# Nanobody mutations at an interface with archaeal ribonuclease P protein component 2

Target, archaeal ribonuclease P protein component 2: MADKKKSLKPIPPTLRGKKRYVKFEFISDQALKEESVKKAIWSVFRGVFGEKGIAEQKLWVVKWNSVKNQGILRCSHNEEENVKTGLLFLDNVDKQEIIPLILKVSGSLKKLKEN

Starting nanobody (VHH): EVQLVESGGGLVQPGGSLRLSCAASGRTFSDFIMAWYRQAPGKGRELVAGINFSGTTAYADSVKGRFTISRDNAKNTLYLQMNSLRPEDTAVYYCAAFVARWRGYSLLDTDSVDYWGQGTLVTVSS

Predicted structure:
Amino acid sequence: MADKKKSLKPIPPTLRGKKRYVKFEFISDQALKEESVKKAIWSVFRGVFGEKGIAEQKLWVVKWNSVKNQGILRCSHNEEENVKTGLLFLDNVDKQEIIPLILKVSGSLKKLKEN
Amino acid sequence: EVQLVESGGGLVQPGGSLRLSCAASGRTFSDFIMAWYRQAPGKGRELVAGINFSGTTAYADSVKGRFTISRDNAKNTLYLQMNSLRPEDTAVYYCAAFVARWRGYSLLDTDSVDYWGQGTLVTVSS
């Protein structure tokens, strides 16, 4: 609640809906299925931040590449540190040990997909 | 089996500082997710701070910037440094461990805690 901020007049389009994209990897001996990855991410974020915290972050799983075990999360521009915290808190996907790695943070999804 | 013993509680004036310790017995302390909870009179236990096995920390909004959770895996000890204490921080503080690395856990759901300490009282009063 305390981190909610709104101006008294309509927010300019460039401020409203500002987003951040966090590209990450889960280091693992096995290719991780997208369904398992999404379940694990929602579970750890619910465990650390609760449903209210996830709603404030506007968290969304944009992409998962099971060949590279890499993905992209989207969140509100002012929530990127919380998203990194949630990812770094995760230690397994479907009972398979993983090591989370933050690769890049950008306001541009296009720049992250060019990897 | 894991045993958790808190210490360091006491009476402190508003604005003061206090450091809590939690000694853990067990050979796998470094693999635990550890947390501090507190319970004020008439209320349920609430999360104060958590720390995973790699040192990543999370804090309740009410203590962010004032409290610091840390761990010393060599000493099997969890710490909570509490600065700028206020009367509303008065509570019994509990050390907690989550040993279920391979199953889900929730820092916000006390039923998912695997081991509890017996608590240490912190009183913040003029």
């Amino acid at each position: 609640m305390a981190d909610k901020k709104k101006s008294l007049k309509p927010i300019p389009p460039t401020l409203r809906g500002k987003k951040r994209y966090v590209k990450f990897e889960f280091i693992s001996d096995q290719a991780l299925k997208e369904e398992s990855v999404k379940k694990a991410i929602w579970s750890v974020f619910r465990g650390v931040f609760g449903e209210k915290g996830i709603a404030e972050q506007k968290l969304w799983v944009v992409k998962w590449n099971s060949v590279k075990n890499q993905g992209i999360l989207r969140c509100s521009h002012n929530e990127e540190e919380n998203v990194k915290t949630g990812l770094l808190f995760l230690d397994n996907v479907d009972k398979q040990e993983i090591i989370p790695l933050i690769l890049k943070v950008s306001g541009s999804l296009k720049k992250l997909k060019e990897n | 089996e894991v045993q958790l013993v808190e210490s360091g509680g006491g009476l402190v004036q508003p604005g003061g500082s206090l450091r809590l310790s939690c000694a853990a017995s067990g050979r796998t302390f470094s693999d635990f997710i550890m947390a501090w909870y507190r319970q004020a009179p008439g209320k349920g236990r609430e999360l104060v701070a958590g720390i995973n096995f790699s040192g990543t920390t999370a804090y309740a909004d009410s203590v962010k910037g004032r409290f610091t959770i840390s761990r010393d895996n060599a000493k099997n000890t969890l710490y909570l440094q509490m600065n700028s204490l206020r009367p509303e921080d008065t509570a019994v503080y509990y050390c907690a461990a989550f040993v279920a690395r391979w199953r889900g856990y929730s820092l916000l759901d006390t039923d998912s805690v695997d081991y509890w300490g017996q608590g240490t009282l912190v009183t913040v009063s003029s």

The site comprised two helical stretches of the target, which carried the hydrophobic residues V48, F49, L88 and F89, and adjoining loop residues including the polar D91, N92, K95 and E97. The starting nanobody approached it through CDR2 and CDR3. Numbering is sequential along each chain and follows no antibody scheme.

All structures and binding effects described here were computed, and however plausible, none was measured. Each step was built on and compared with the reference, the best design up to that point.

## The polar loop and the L88–F89 patch

Step 1 made R101A in CDR3. The arginine had formed salt bridges with target D91 and E97, lain against D91 and hydrogen-bonded through its backbone to target N92. Predicted affinity fell sharply. The variant could not be placed reliably on the target, probably because alanine left the two carboxylates without their positive partner.

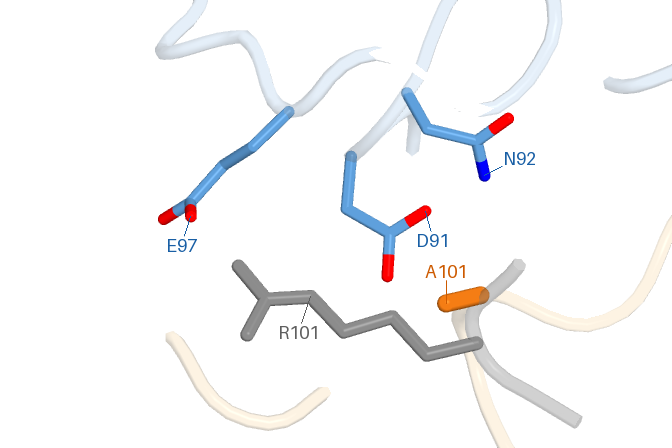
R101A laid onto the reference pose, with the old side chain in gray, the new one in orange and target D91, N92 and E97 in blue. Throughout, dashed lines are the polar contacts of just the one model drawn; the discussion ignores those that don't recur across predictions.

In step 2, G50V+S54G changed two CDR2 residues that had only grazed target F89 and L88, respectively. The pair came out far behind in the prediction and gave no dependable pose. Valine may have crowded a tight space, or the new glycine may have loosened the loop, but the two effects were not separated.

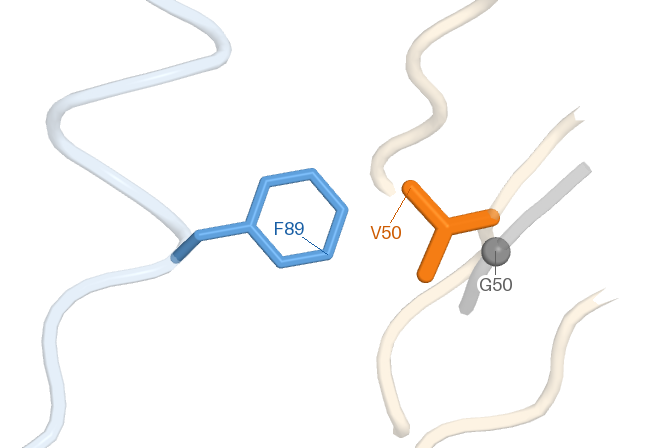
The binder mutation G50V beside target F89.

Step 3 tested S54R alone, replacing the serine that brushed target L88. Predicted affinity rose, and the variant became the reference. The arginine hydrogen-bonded to the backbone of target L88, L90 and I98 and rested against D91. Binder I33 also gained contact with target F89, while binder W102 lost target E97. A long side chain rich in hydrogen-bond donors plausibly reached carbonyls that serine could not.

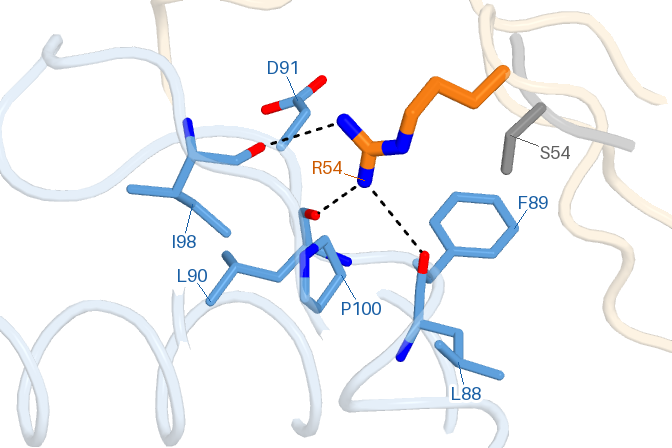
S54R among target L88, F89, L90, D91, I98 and P100.

## The surface around G47, V48 and F89

Step 4 combined Y105N+L107I in CDR3. The tyrosine had lain on target F89, and the leucine had touched target V48 while sharing a backbone-to-backbone hydrogen bond with G47. Predicted affinity dropped steeply, and no reliable pose emerged. Loss of aromatic cover over F89 was one possible cause, and a β-branched residue disturbing the backbone bond was another.

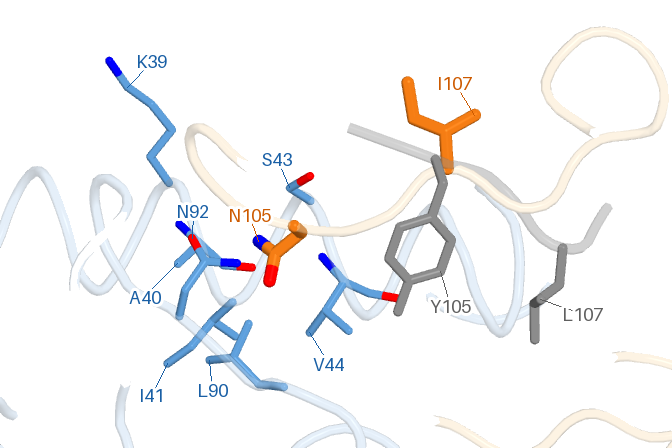
Y105N+L107I laid onto the reference pose, with target residues including S43, V44, L90 and N92.

Step 5 introduced T56I+W102P. The threonine had contacted target L88 and F89 and hydrogen-bonded to the L88 backbone, while the tryptophan had covered target N92 and K95. The combination was expected to reduce affinity greatly, and its placement was uncertain. Isoleucine lacks the hydroxyl, and proline both removes a broad ring and constrains the loop, so either could have been responsible.

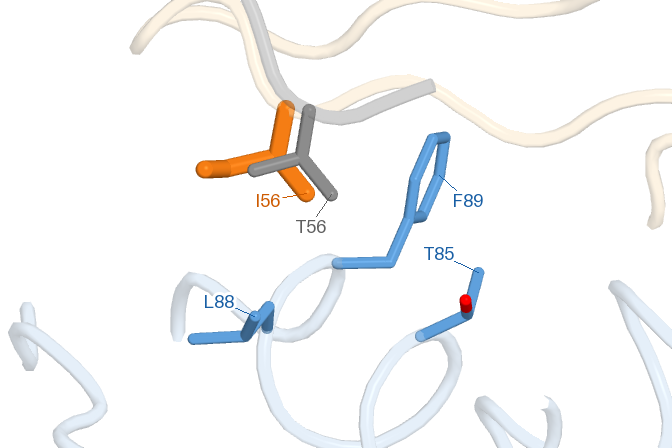
T56I beside target T85, L88 and F89.

In step 6, L107Q replaced the leucine that touched target V48 and paired with the G47 backbone. The variant came out behind in the prediction, with no trustworthy pose. A polar amide may have been poorly suited to these largely hydrophobic surroundings.

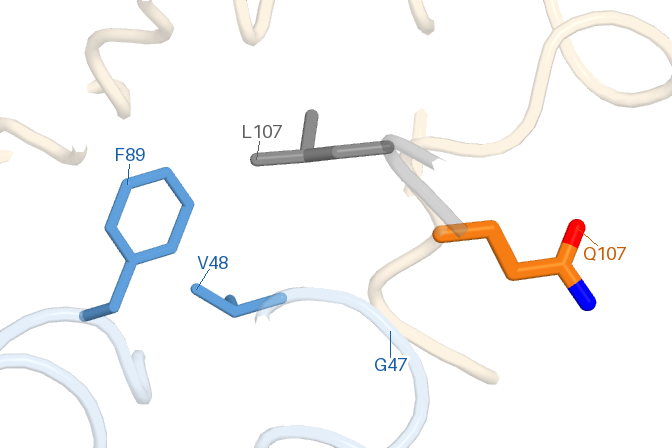
L107Q laid onto the reference pose, with target G47, V48 and F89.

Step 7 made A58L in CDR2, where alanine had contacted only target F89. This mutation was expected to enhance affinity and was carried forward with S54R. Leucine reached target V48, F49 and T85 as well as F89, probably filling hydrophobic space between the helical stretches. That apparently outweighed the contacts with F89 lost by binder I33 and Y105, and a hydrogen bond lost by binder N52.

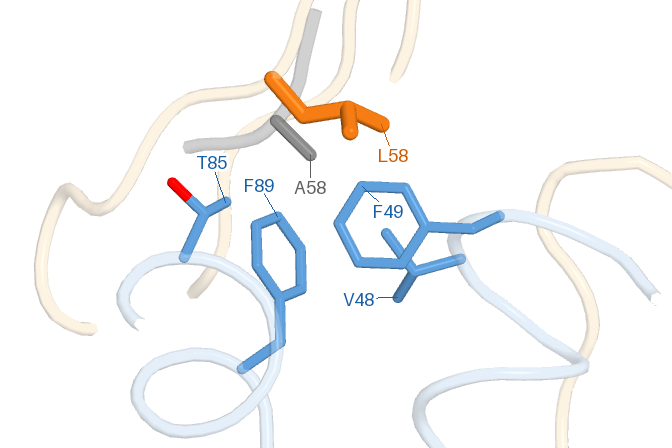
A58L with target V48, F49, T85 and F89.

Step 8, L107G, removed the side chain that lay on target V48, at the position whose backbone bonded to target G47. Predicted affinity was essentially unchanged, and the reference kept its leucine. The pose shifted, leaving the glycine just within reach of target S43. Binder L47 now met target G47 and V48 and binder I33 met F89, while binder N52 and T56 lost contacts. The leucine side chain therefore seemed dispensable when other residues could compensate.

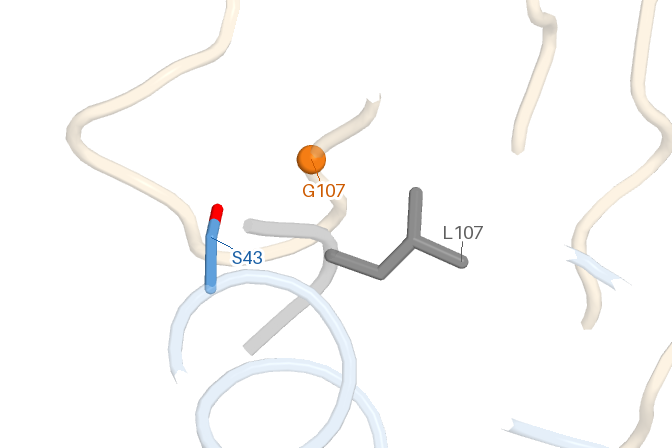
L107G near target S43, with the earlier binder laid onto the new pose.

## The CDR2 face and the edge near F49

Step 9 tested R54F. In the current reference, the arginine hydrogen-bonded to the backbone of target L90 and touched P100. Predicted affinity fell. The ring lay against target I99 and P100 but could donate no hydrogen bond, and binder W102 lost its contacts with target N92 and E97. New interactions from binder R101 and S106 apparently did not make up the difference.

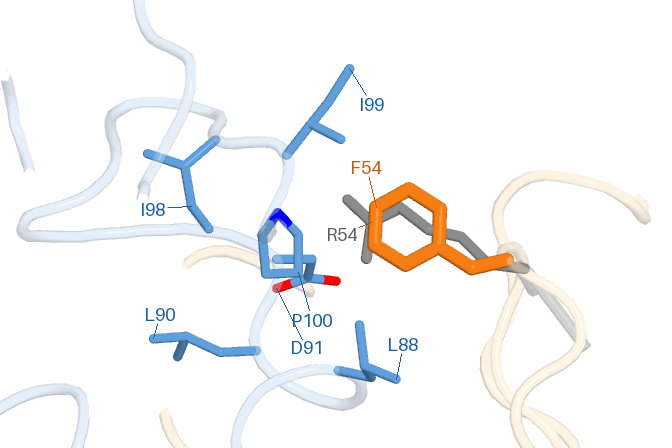
R54F with target L88, L90, D91, I98, I99 and P100.

In step 10, G50I added a side chain where the binder had scarcely reached target F89. The variant came out far behind in the prediction. Isoleucine did contact F89, but the pose moved, separating binder T56 from target T85 and binder L58 and L108 from target F49. This suggested too little room for a branched side chain, consistent with the valine variant of step 2.

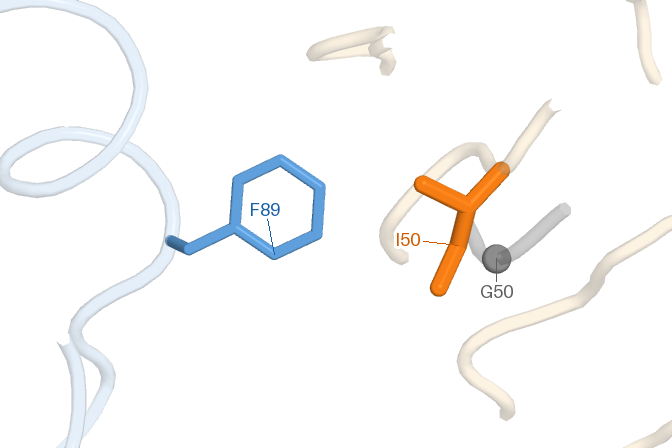
The binder mutation G50I beside target F89.

Step 11 paired F53I+L108V, at residues that had rested on target D91 and F49, respectively. The pair came out ahead in the prediction, and both mutations entered the reference. Isoleucine kept the D91 contact, whereas valine only skimmed target R46 to G50. Binder R54 exchanged its bond to target L90 for a salt bridge with E97, and binder I33 and N52 regained interactions with target F89, although binder T56 and L58 lost some packing. The smaller side chains may have let the loops settle differently, but neither could be credited alone.

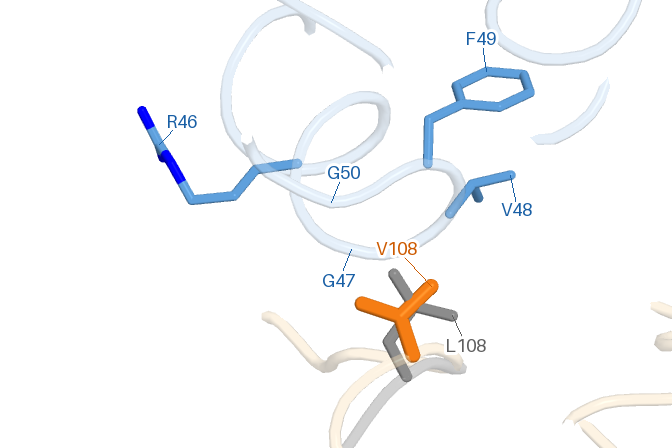
L108V alongside target R46, G47, V48, F49 and G50.

Step 12 made N52I, replacing an asparagine that lay against target F89 and hydrogen-bonded to its backbone. A large fall in predicted affinity followed. Isoleucine preserved the packing but not the bond. Binder I33 and I53 also lost contact with target F89 and D91, and binder R54 lost its salt bridge, suggesting that the amide had helped hold CDR2 in register.

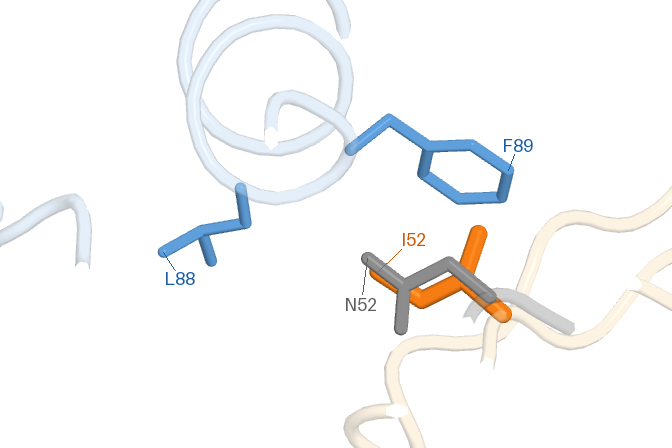
N52I next to target L88 and F89.

## The CDR3 face and neighbouring contacts

Step 13 combined T56M+Y105L. Both original residues had touched target F89, and the threonine had also contacted L88 and bonded to its backbone. The pair was expected to reduce affinity substantially. Methionine kept only the L88 packing, while leucine still met F89 and added a hydrogen bond from its backbone to target S43. Binder I53 and R54 lost contacts as well. The missing threonine hydroxyl or the missing aromatic ring could each have contributed.

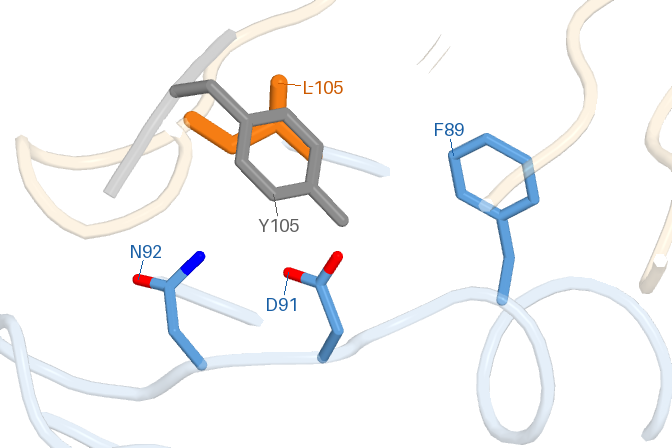
Y105L with target F89, D91 and N92, the earlier binder laid onto the new pose.

In step 14, S106R+V108Y enlarged two residues in only light contact with the target, the serine at G47 and the valine along R46 to G50. Predicted affinity fell. Tyrosine settled against target V48 and F49, and arginine against target G47 and the like-charged R46, while binder R54 lost its salt bridge. Charge repulsion was a reasonable explanation, although the bulk of tyrosine could not be excluded.

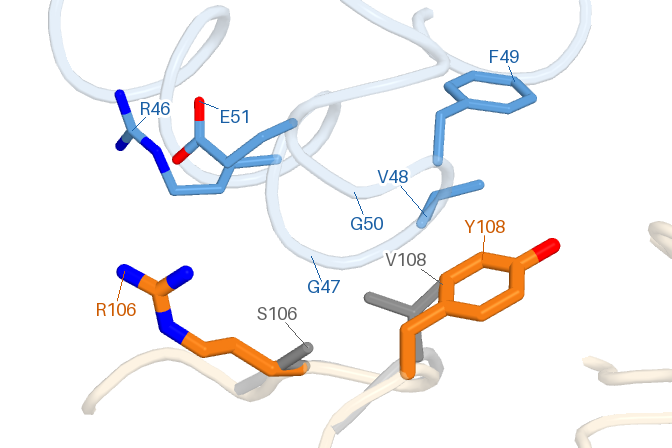
S106R+V108Y along target residues R46 to E51.

Step 15 tested W102G, removing the indole that spanned target N92, K95 and E97. The variant finished far behind in the prediction. Glycine hardly reached K95, and the pose shifted. Binder R54 traded its salt bridge for bonds to the backbone of target L88 and L90, binder I53 left target D91, and binder K64 bonded to target N82. The ring had probably anchored CDR3 on the polar loop, and the flexibility of glycine may have added to the cost.

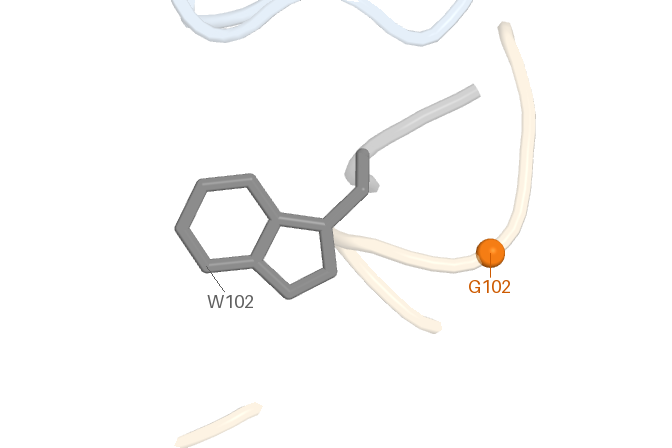
W102G, with the earlier binder laid onto the new pose and no target residue near enough to be drawn.

Step 16 made L107N. In this reference, the leucine contacted target F89 and retained its backbone bond to G47. Predicted affinity fell markedly, and no pose could be assigned with confidence. Since glycine had been tolerated here and glutamine had not, the penalty seemed to come more from introducing an amide than from losing leucine.

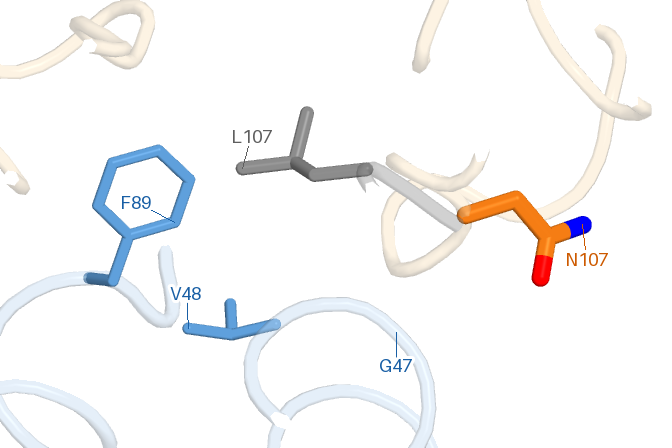
L107N laid onto the reference pose, with target G47, V48 and F89.

In step 17, V108R replaced the valine that skirted target R46 to G50. The mutation was expected to reduce affinity and was not retained. Arginine gained a hydrogen bond to the backbone of target V48, so the contacts did not explain the result. The cost of desolvating a charged group was one possibility.

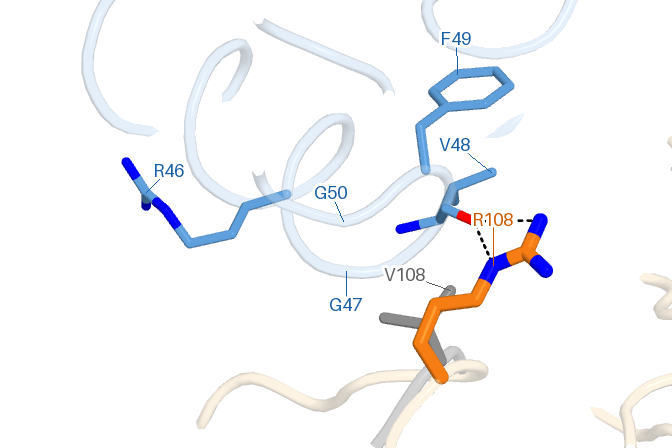
V108R alongside target R46, G47, V48, F49 and G50.

## The whole interface

The best design was the reference established in step 11, carrying F53I+S54R+A58L+L108V. It came out far ahead of the starting nanobody in the prediction, and its interface was modelled with moderate confidence.

Final nanobody: EVQLVESGGGLVQPGGSLRLSCAASGRTFSDFIMAWYRQAPGKGRELVAGINIRGTTLYADSVKGRFTISRDNAKNTLYLQMNSLRPEDTAVYYCAAFVARWRGYSLVDTDSVDYWGQGTLVTVSS

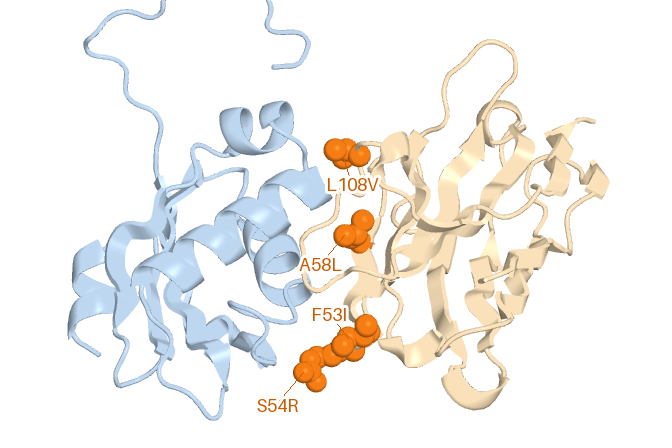
The final complex, with the target in pale blue, the binder in pale orange and the side chains that differ from the start as orange spheres.

The predictions favored a binder that surrounded target F89 with I33, N52, T56, L58, Y105 and L107, with leucine at binder position 58 extending the hydrophobic cover to target V48. They also favored side chains able to hydrogen-bond to the target backbone, namely asparagine at 52 and arginine at 54. Support for binder T56 and Y105, like that for I53 and V108, came only from paired mutations. At the polar loop, the preferred arrangement set binder R101 and R54 against the acidic target residues, with the broad ring of binder W102 across target N92, K95 and E97.

The predictions disfavored removing the side chains at binder positions 101 and 102, replacing the donors at 52 and 54 with hydrophobic groups, and introducing branched bulk at 50, an amide at 107 or arginine at 108. Positive charge at 106, beside target R46, was also suspect, though it was never tested alone.